Designing a nanobody against an anti-sigmaB factor antagonist

The target is the anti-sigmaB factor antagonist from Bacillaceae.

Target sequence: MFLYELAKNGQNVDVYFKGDLDIEATEAMEAMFQEIRCFHTVSFDLSAVPFVDSTGIGLLVHFIDALKEDGKQVMIFGIQPEVNEVFRIVQLEEILGVPMFCQSRGDQLE

Starting nanobody, numbered sequentially along the chain: QVQLQESGGGLVQAGGSLRLSCAASGNSSRIHRMGWYRQAPGKERELVASIDILLNPNYADSVKGRFTISRDNAKNTVYLQMNSLKPEDTAVYYCAAVDFYTALRSGFDRDAFNYWGQGTQVTVSS

Predicted starting complex, target first:
Amino acid sequence: MFLYELAKNGQNVDVYFKGDLDIEATEAMEAMFQEIRCFHTVSFDLSAVPFVDSTGIGLLVHFIDALKEDGKQVMIFGIQPEVNEVFRIVQLEEILGVPMFCQSRGDQLE
Amino acid sequence: QVQLQESGGGLVQAGGSLRLSCAASGNSSRIHRMGWYRQAPGKERELVASIDILLNPNYADSVKGRFTISRDNAKNTVYLQMNSLKPEDTAVYYCAAVDFYTALRSGFDRDAFNYWGQGTQVTVSS
């Protein structure tokens, strides 16, 4: 089961994903997208996401592109090692053009 | 807009090998799945092989063990290594691709493609 939770702070929202990012995440991602449309800065935390397949990559590309077209700033944190290897294979950072970090947002204070 | 350019077709004797290449150009950074279809005279176009961005292949039963699909994400290029060719492999081979947006809309249907090459002839003689 794929879930998300939001932490809202002014014009900023932190989106915490939990579970496998695959085809089953589609409905949750659609709901998340509609819920965060009013924010300017969106941080995605993947620290509870242990697996991403090619469908999950497609969902990330689709929704992050849509957020960027809306003029939002987007960042990704908490990328686990196995997921980072998947992101490296597909060259996701080049595709998306957003900052991506293995550290959680709190740990990125350096 | 994506353009697909095939190369590597030709005439080969039965039992021989060919390697097809297809390079995607234009606005090609958003391609999810690439693949090869073929169409012999008087027959319907059929899937030969496809491969997603994570390099997971899919093959038609008729080519398993003889053909190998591969993909270079840095070059947005797909390859089809065709070994142990038979006269029944004679066809026009078409490169196909689908972007992430179209793939999502189709529910990630493995047969949904929205970009097509012009085709390259492969002829296998007895």

Every structure here, and every gain, loss or tie, is a computational estimate rather than a measurement.

The first design, D52→N/G107→W, scores far below the starting nanobody, our initial baseline. In the baseline, binder D52 in CDR2 hydrogen-bonds to target S54, while G107 in CDR3 only grazes target I23. The mutant has no reliably predicted pose, and either the lost charge or the added bulk could be responsible.

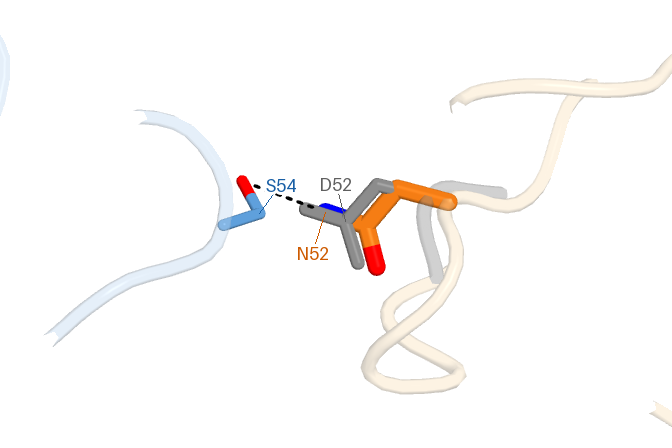
D52→N beside target S54, with the old side chain gray, the new one orange and target residues blue. These views use one predicted model apiece and draw its polar contacts as dashes; the description keeps to bonds found in a majority of the models.

L54→R scores far below the baseline. Binder L54, in CDR2, rests against target D53, S54, V86 and V90, whereas the arginine variant cannot be placed with confidence. Although D53 offers an opposite charge, the valines probably make this a poor home for a long, charged side chain.

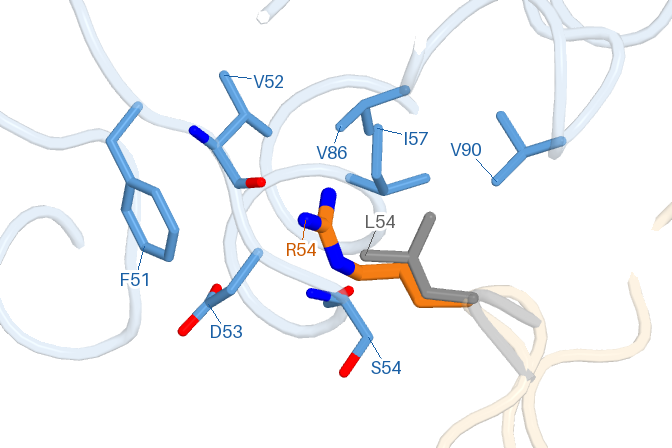
L54→R laid onto the baseline pose, near target D53, S54, V86 and V90.

With Y101→W in CDR3, the design scores below the baseline. The tyrosine lies against target H62, and with tryptophan the pose becomes uncertain. The larger ring may be harder to fit.

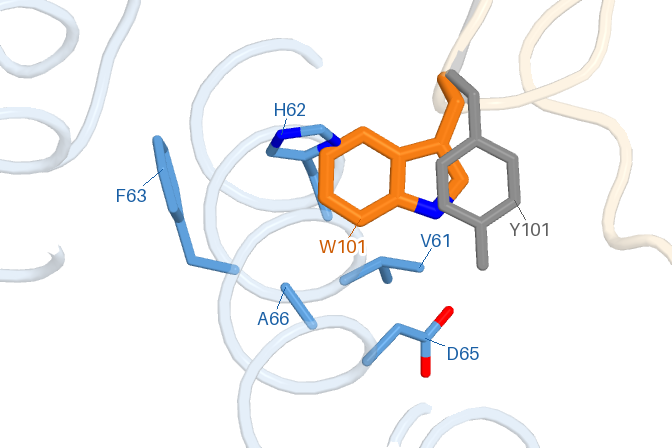
Y101→W laid onto the baseline pose, near target V61, H62 and D65.

H32→L, in CDR1, scores about level with the baseline, so histidine stays. Both side chains touch target S54, suggesting that this contact does not require histidine's polar ring.

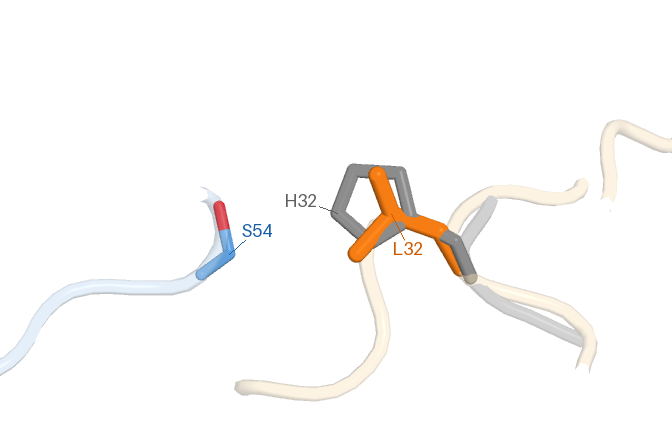
H32→L beside target S54.

The CDR3 pair Y101→F/F108→L scores below the baseline. Originally Y101 meets target H62 and F108 meets target I23 and T55; the mutant yields no dependable pose. We cannot separate the loss of the hydroxyl at 101 from the loss of the ring at 108.

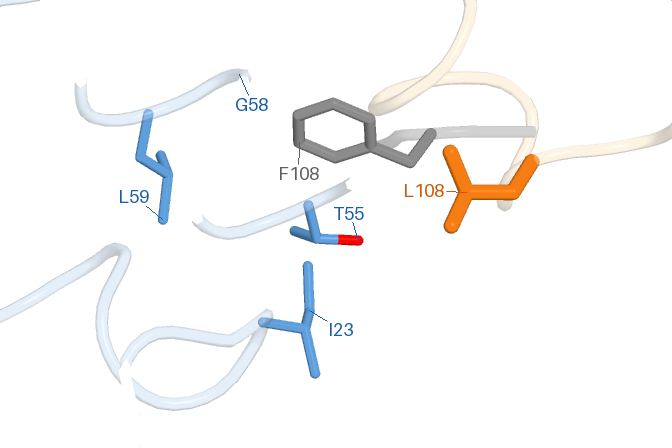
F108→L among target I23, T55, G58 and L59.

M34→F in CDR1 leaves the score essentially unchanged and is not kept. Neither residue makes a consistent contact with the target, which may be why the swap matters little.

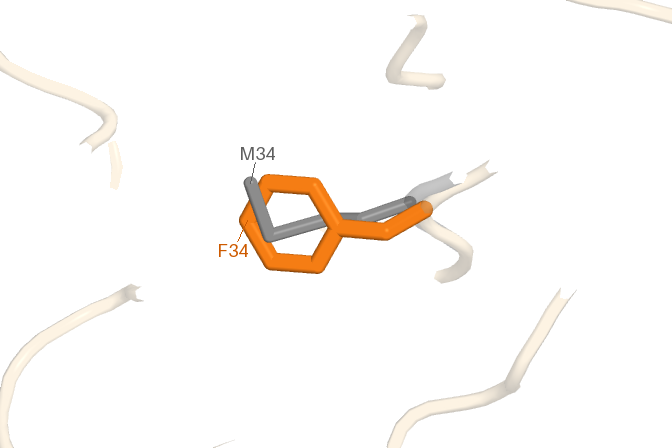
M34→F, with no target residue close enough to draw.

G107→T scores on a par with the baseline. Threonine turns glycine's glancing contact with target I23 into real packing, but an added contact need not improve a design. Glycine remains.

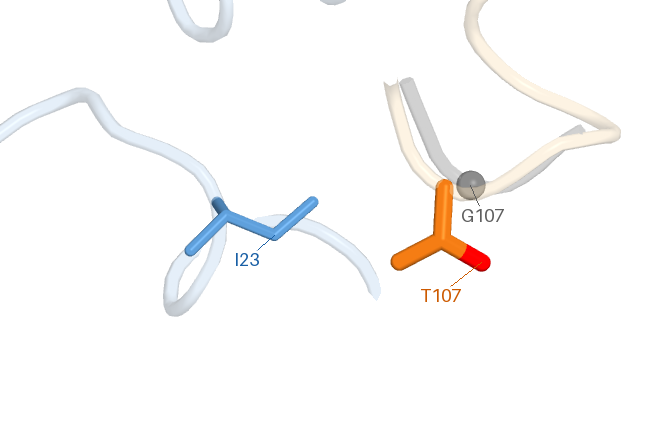
G107→T beside target I23.

G107→K also scores about even with the baseline and is set aside. Like glycine, lysine only brushes target I23, so its charge may stay in solvent at the edge of the interface.

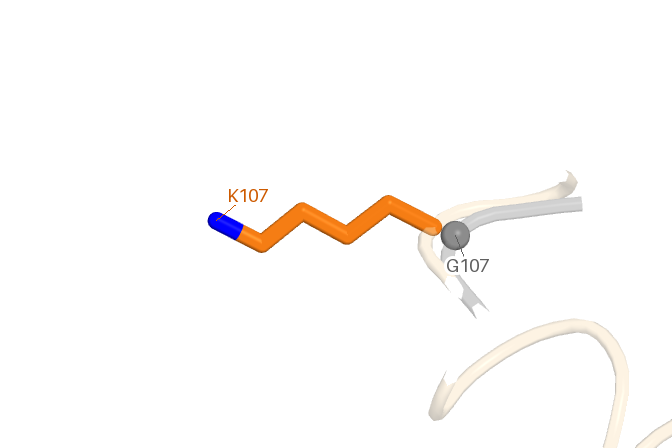
G107→K, with no target residue close enough to draw.

F108→D makes little difference to the score. Phenylalanine's packing against target I23 and T55 gives way to faint contact with target S54 and T55. Binder H32 and D52 also lose their contacts with S54, including the hydrogen bond. The contacts do not explain why these losses cost so little. F108 stays.

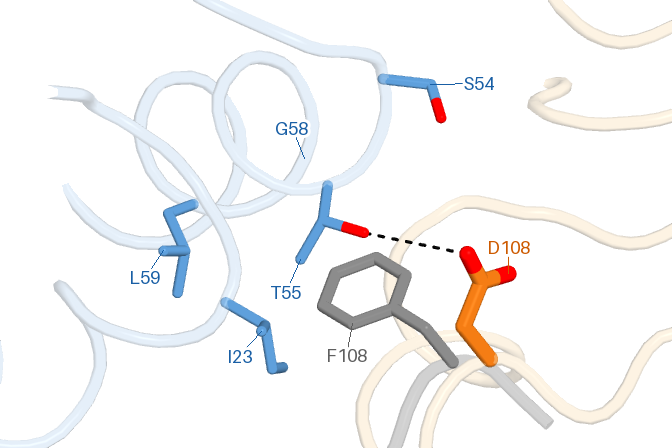
F108→D among target I23, S54, T55, G58 and L59.

L54→I scores above the baseline and is carried forward. Isoleucine touches the same target residues as leucine: D53, S54, V86 and V90. It is equally large and nonpolar but branches nearer the backbone, so a better fit is plausible, though the contacts alone do not show why it helps.

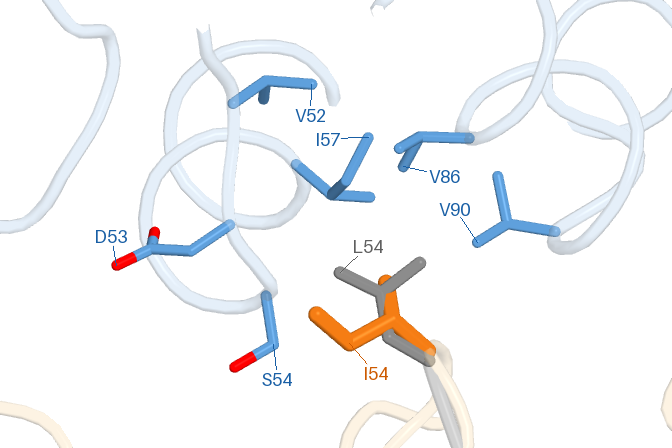
L54→I among target D53, S54, V86 and V90.

I54→K scores far below this new baseline. Isoleucine sits snugly by target V86 and V90, but lysine leaves the binding pose unresolved. Together with arginine, this suggests that the patch resists long, positively charged residues, which are costly to remove from water.

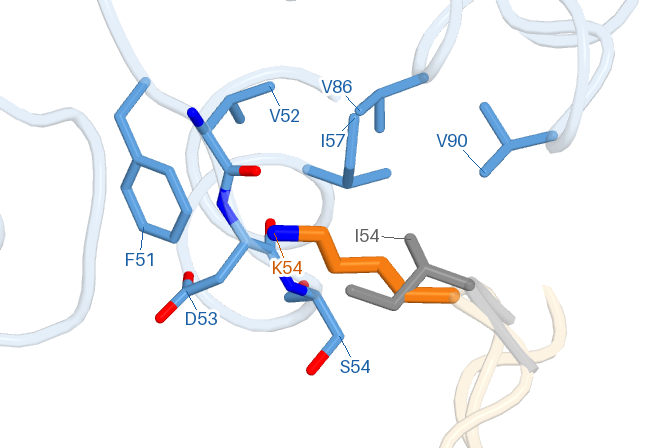
I54→K laid onto the baseline pose, near target D53, S54, V86 and V90.

One position earlier in CDR2, I53→F scores far below the baseline. Binder I53 leans on target V90, and no trustworthy pose emerges with phenylalanine. Both are hydrophobic, so the likelier problem is the size and flat shape of the ring.

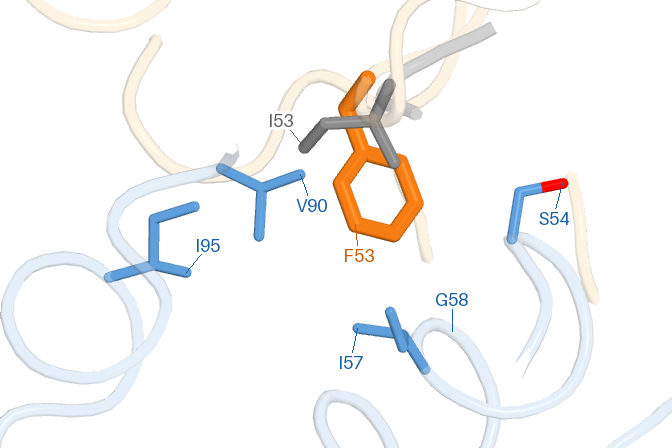
I53→F near target I57, V90 and I95.

D52→F gives a design that scores far below the baseline. Aspartate fits against target S54 and accepts a hydrogen bond from it, while the phenylalanine variant has no convincing placement. The ring cannot form that bond and may crowd the site.

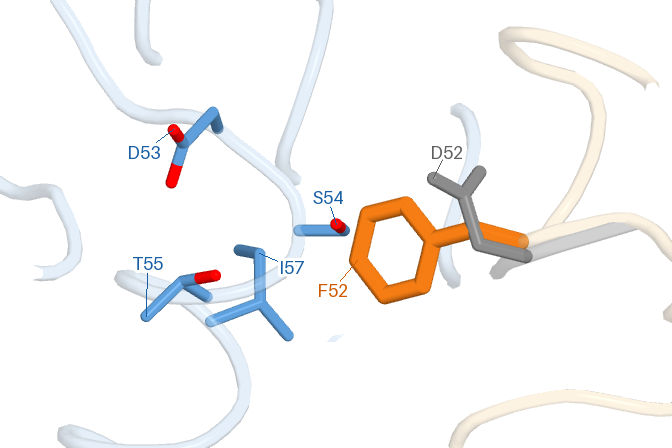
D52→F laid onto the baseline pose, near target D53, S54 and T55.

D52→Y likewise scores far below the baseline, again with an uncertain pose. Tyrosine can hydrogen-bond, but its hydroxyl lies much farther out than the carboxylate that meets target S54. Since F108→D loses that bond at little cost, bulk may be the greater problem for both aromatic replacements.

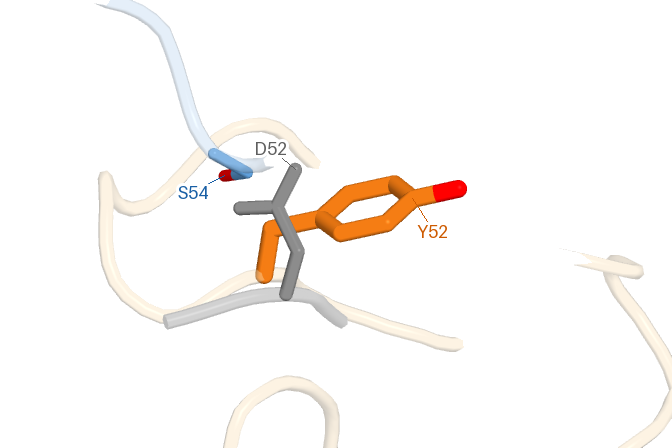
D52→Y beside target S54.

F100→M/R105→E, both in CDR3, scores above the baseline and replaces it. F100 touches target I57, G58 and V61, whereas M100 keeps only V61. Position 105 has no lasting target contact before or after. Flexible methionine might ease the fit, or the charge reversal might suit the loop, but the contacts do not explain the gain and neither mutation is tested alone.

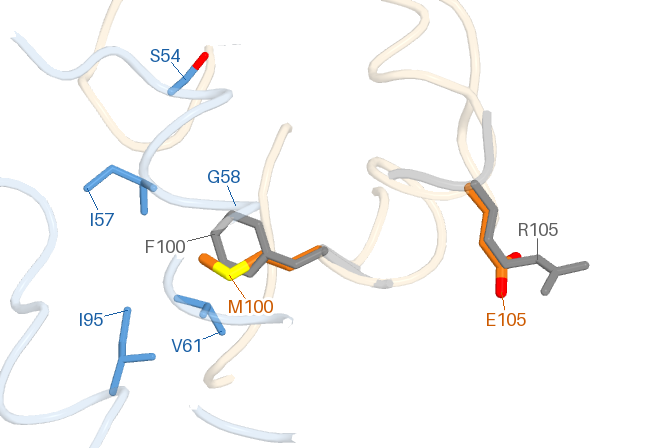
F100→M/R105→E, with target S54, I57, G58, V61 and I95.

In CDR1, R30→Y scores far below the baseline. Binder R30 forms a salt bridge with target D65, and both lies against target I95 and hydrogen-bonds to its backbone. Tyrosine contacts target V61 and hydrogen-bonds to D65, but gives up the charge pairing and the hold on I95. A neutral hydrogen bond appears to be a poor substitute.

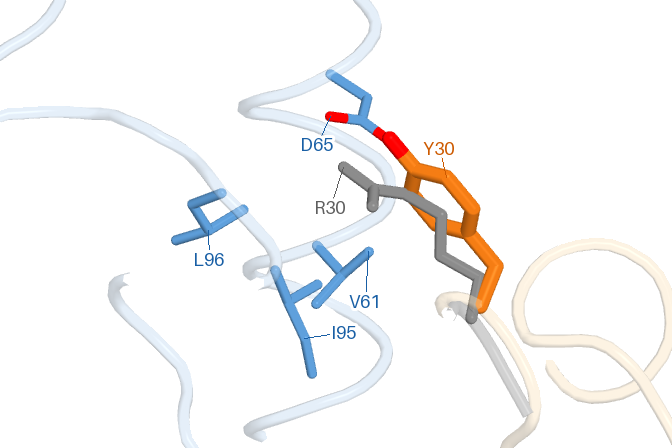
R30→Y near target V61, D65 and I95.

L104→F in CDR3 scores above the baseline and is adopted. Leucine touches only target H62, while phenylalanine reaches target L59, H62 and F63. Binder F108 loses contact with target I23, but the ring's broader coverage of this largely nonpolar helix surface probably outweighs that.

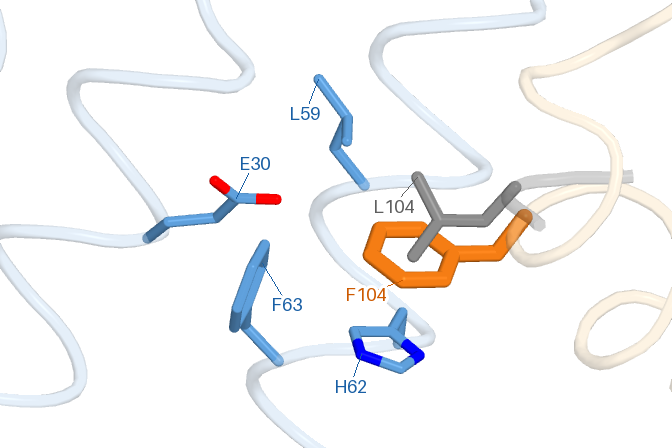
L104→F near target L59, H62 and F63.

R30→M scores below the baseline. Methionine provides nonpolar contact with target V61 and I95, but can make neither arginine's salt bridge to D65 nor its hydrogen bond to the I95 backbone. As with tyrosine, packing apparently cannot replace the charged tip.

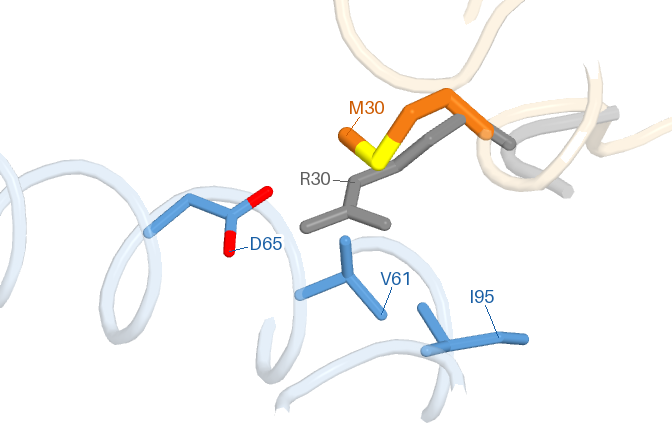
R30→M near target V61, D65 and I95.

The best design carries L54→I/F100→M/R105→E/L104→F. It scores far above the starting nanobody, and its interface is predicted with confidence.

Final sequence: QVQLQESGGGLVQAGGSLRLSCAASGNSSRIHRMGWYRQAPGKERELVASIDIILNPNYADSVKGRFTISRDNAKNTVYLQMNSLKPEDTAVYYCAAVDMYTAFESGFDRDAFNYWGQGTQVTVSS

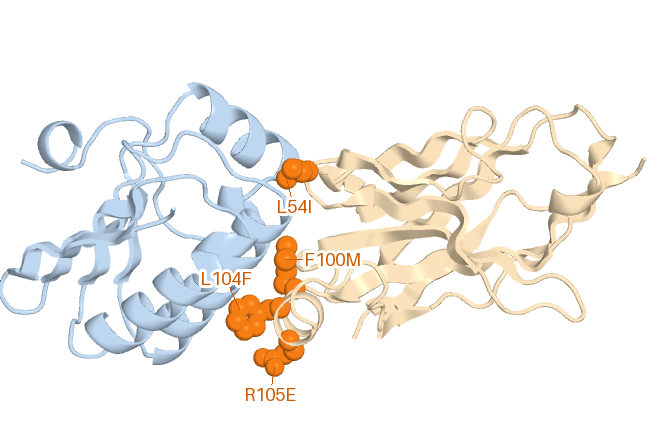
The final complex, with the target pale blue, the binder pale orange and side chains that differ from the start as orange spheres.

The predictions favor a binder that covers the target's nonpolar helix surfaces with well-fitted side chains, supported by polar anchors. At binder position 30 they favor arginine, which engages target D65 and the I95 backbone. At 52 they favor the short aspartate, which joins binder H32 against target S54. Binder I53 and I54 supply branched aliphatic side chains, the former against target I57 and V90 and the latter against D53, S54, V86 and V90. Nearby, binder L55 meets target I89, and framework residues N73 and A74 hydrogen-bond to the target's I89 backbone and Q91, respectively, although these three binder positions are untested.

In CDR3, the predictions favor phenylalanine at 104, against target L59, H62 and F63. Binder M100 covers target V61, but is supported only in combination with E105. Binder F108 ends up against target T55, G58 and L59, though it tolerates aspartate in the starting design. The single mutations at 32, 34 and 107 change little. The substitutions to avoid, by these predictions, are arginine or lysine at 54, aromatic rings at 52 or 53, tryptophan at 101, and neutral replacements for R30.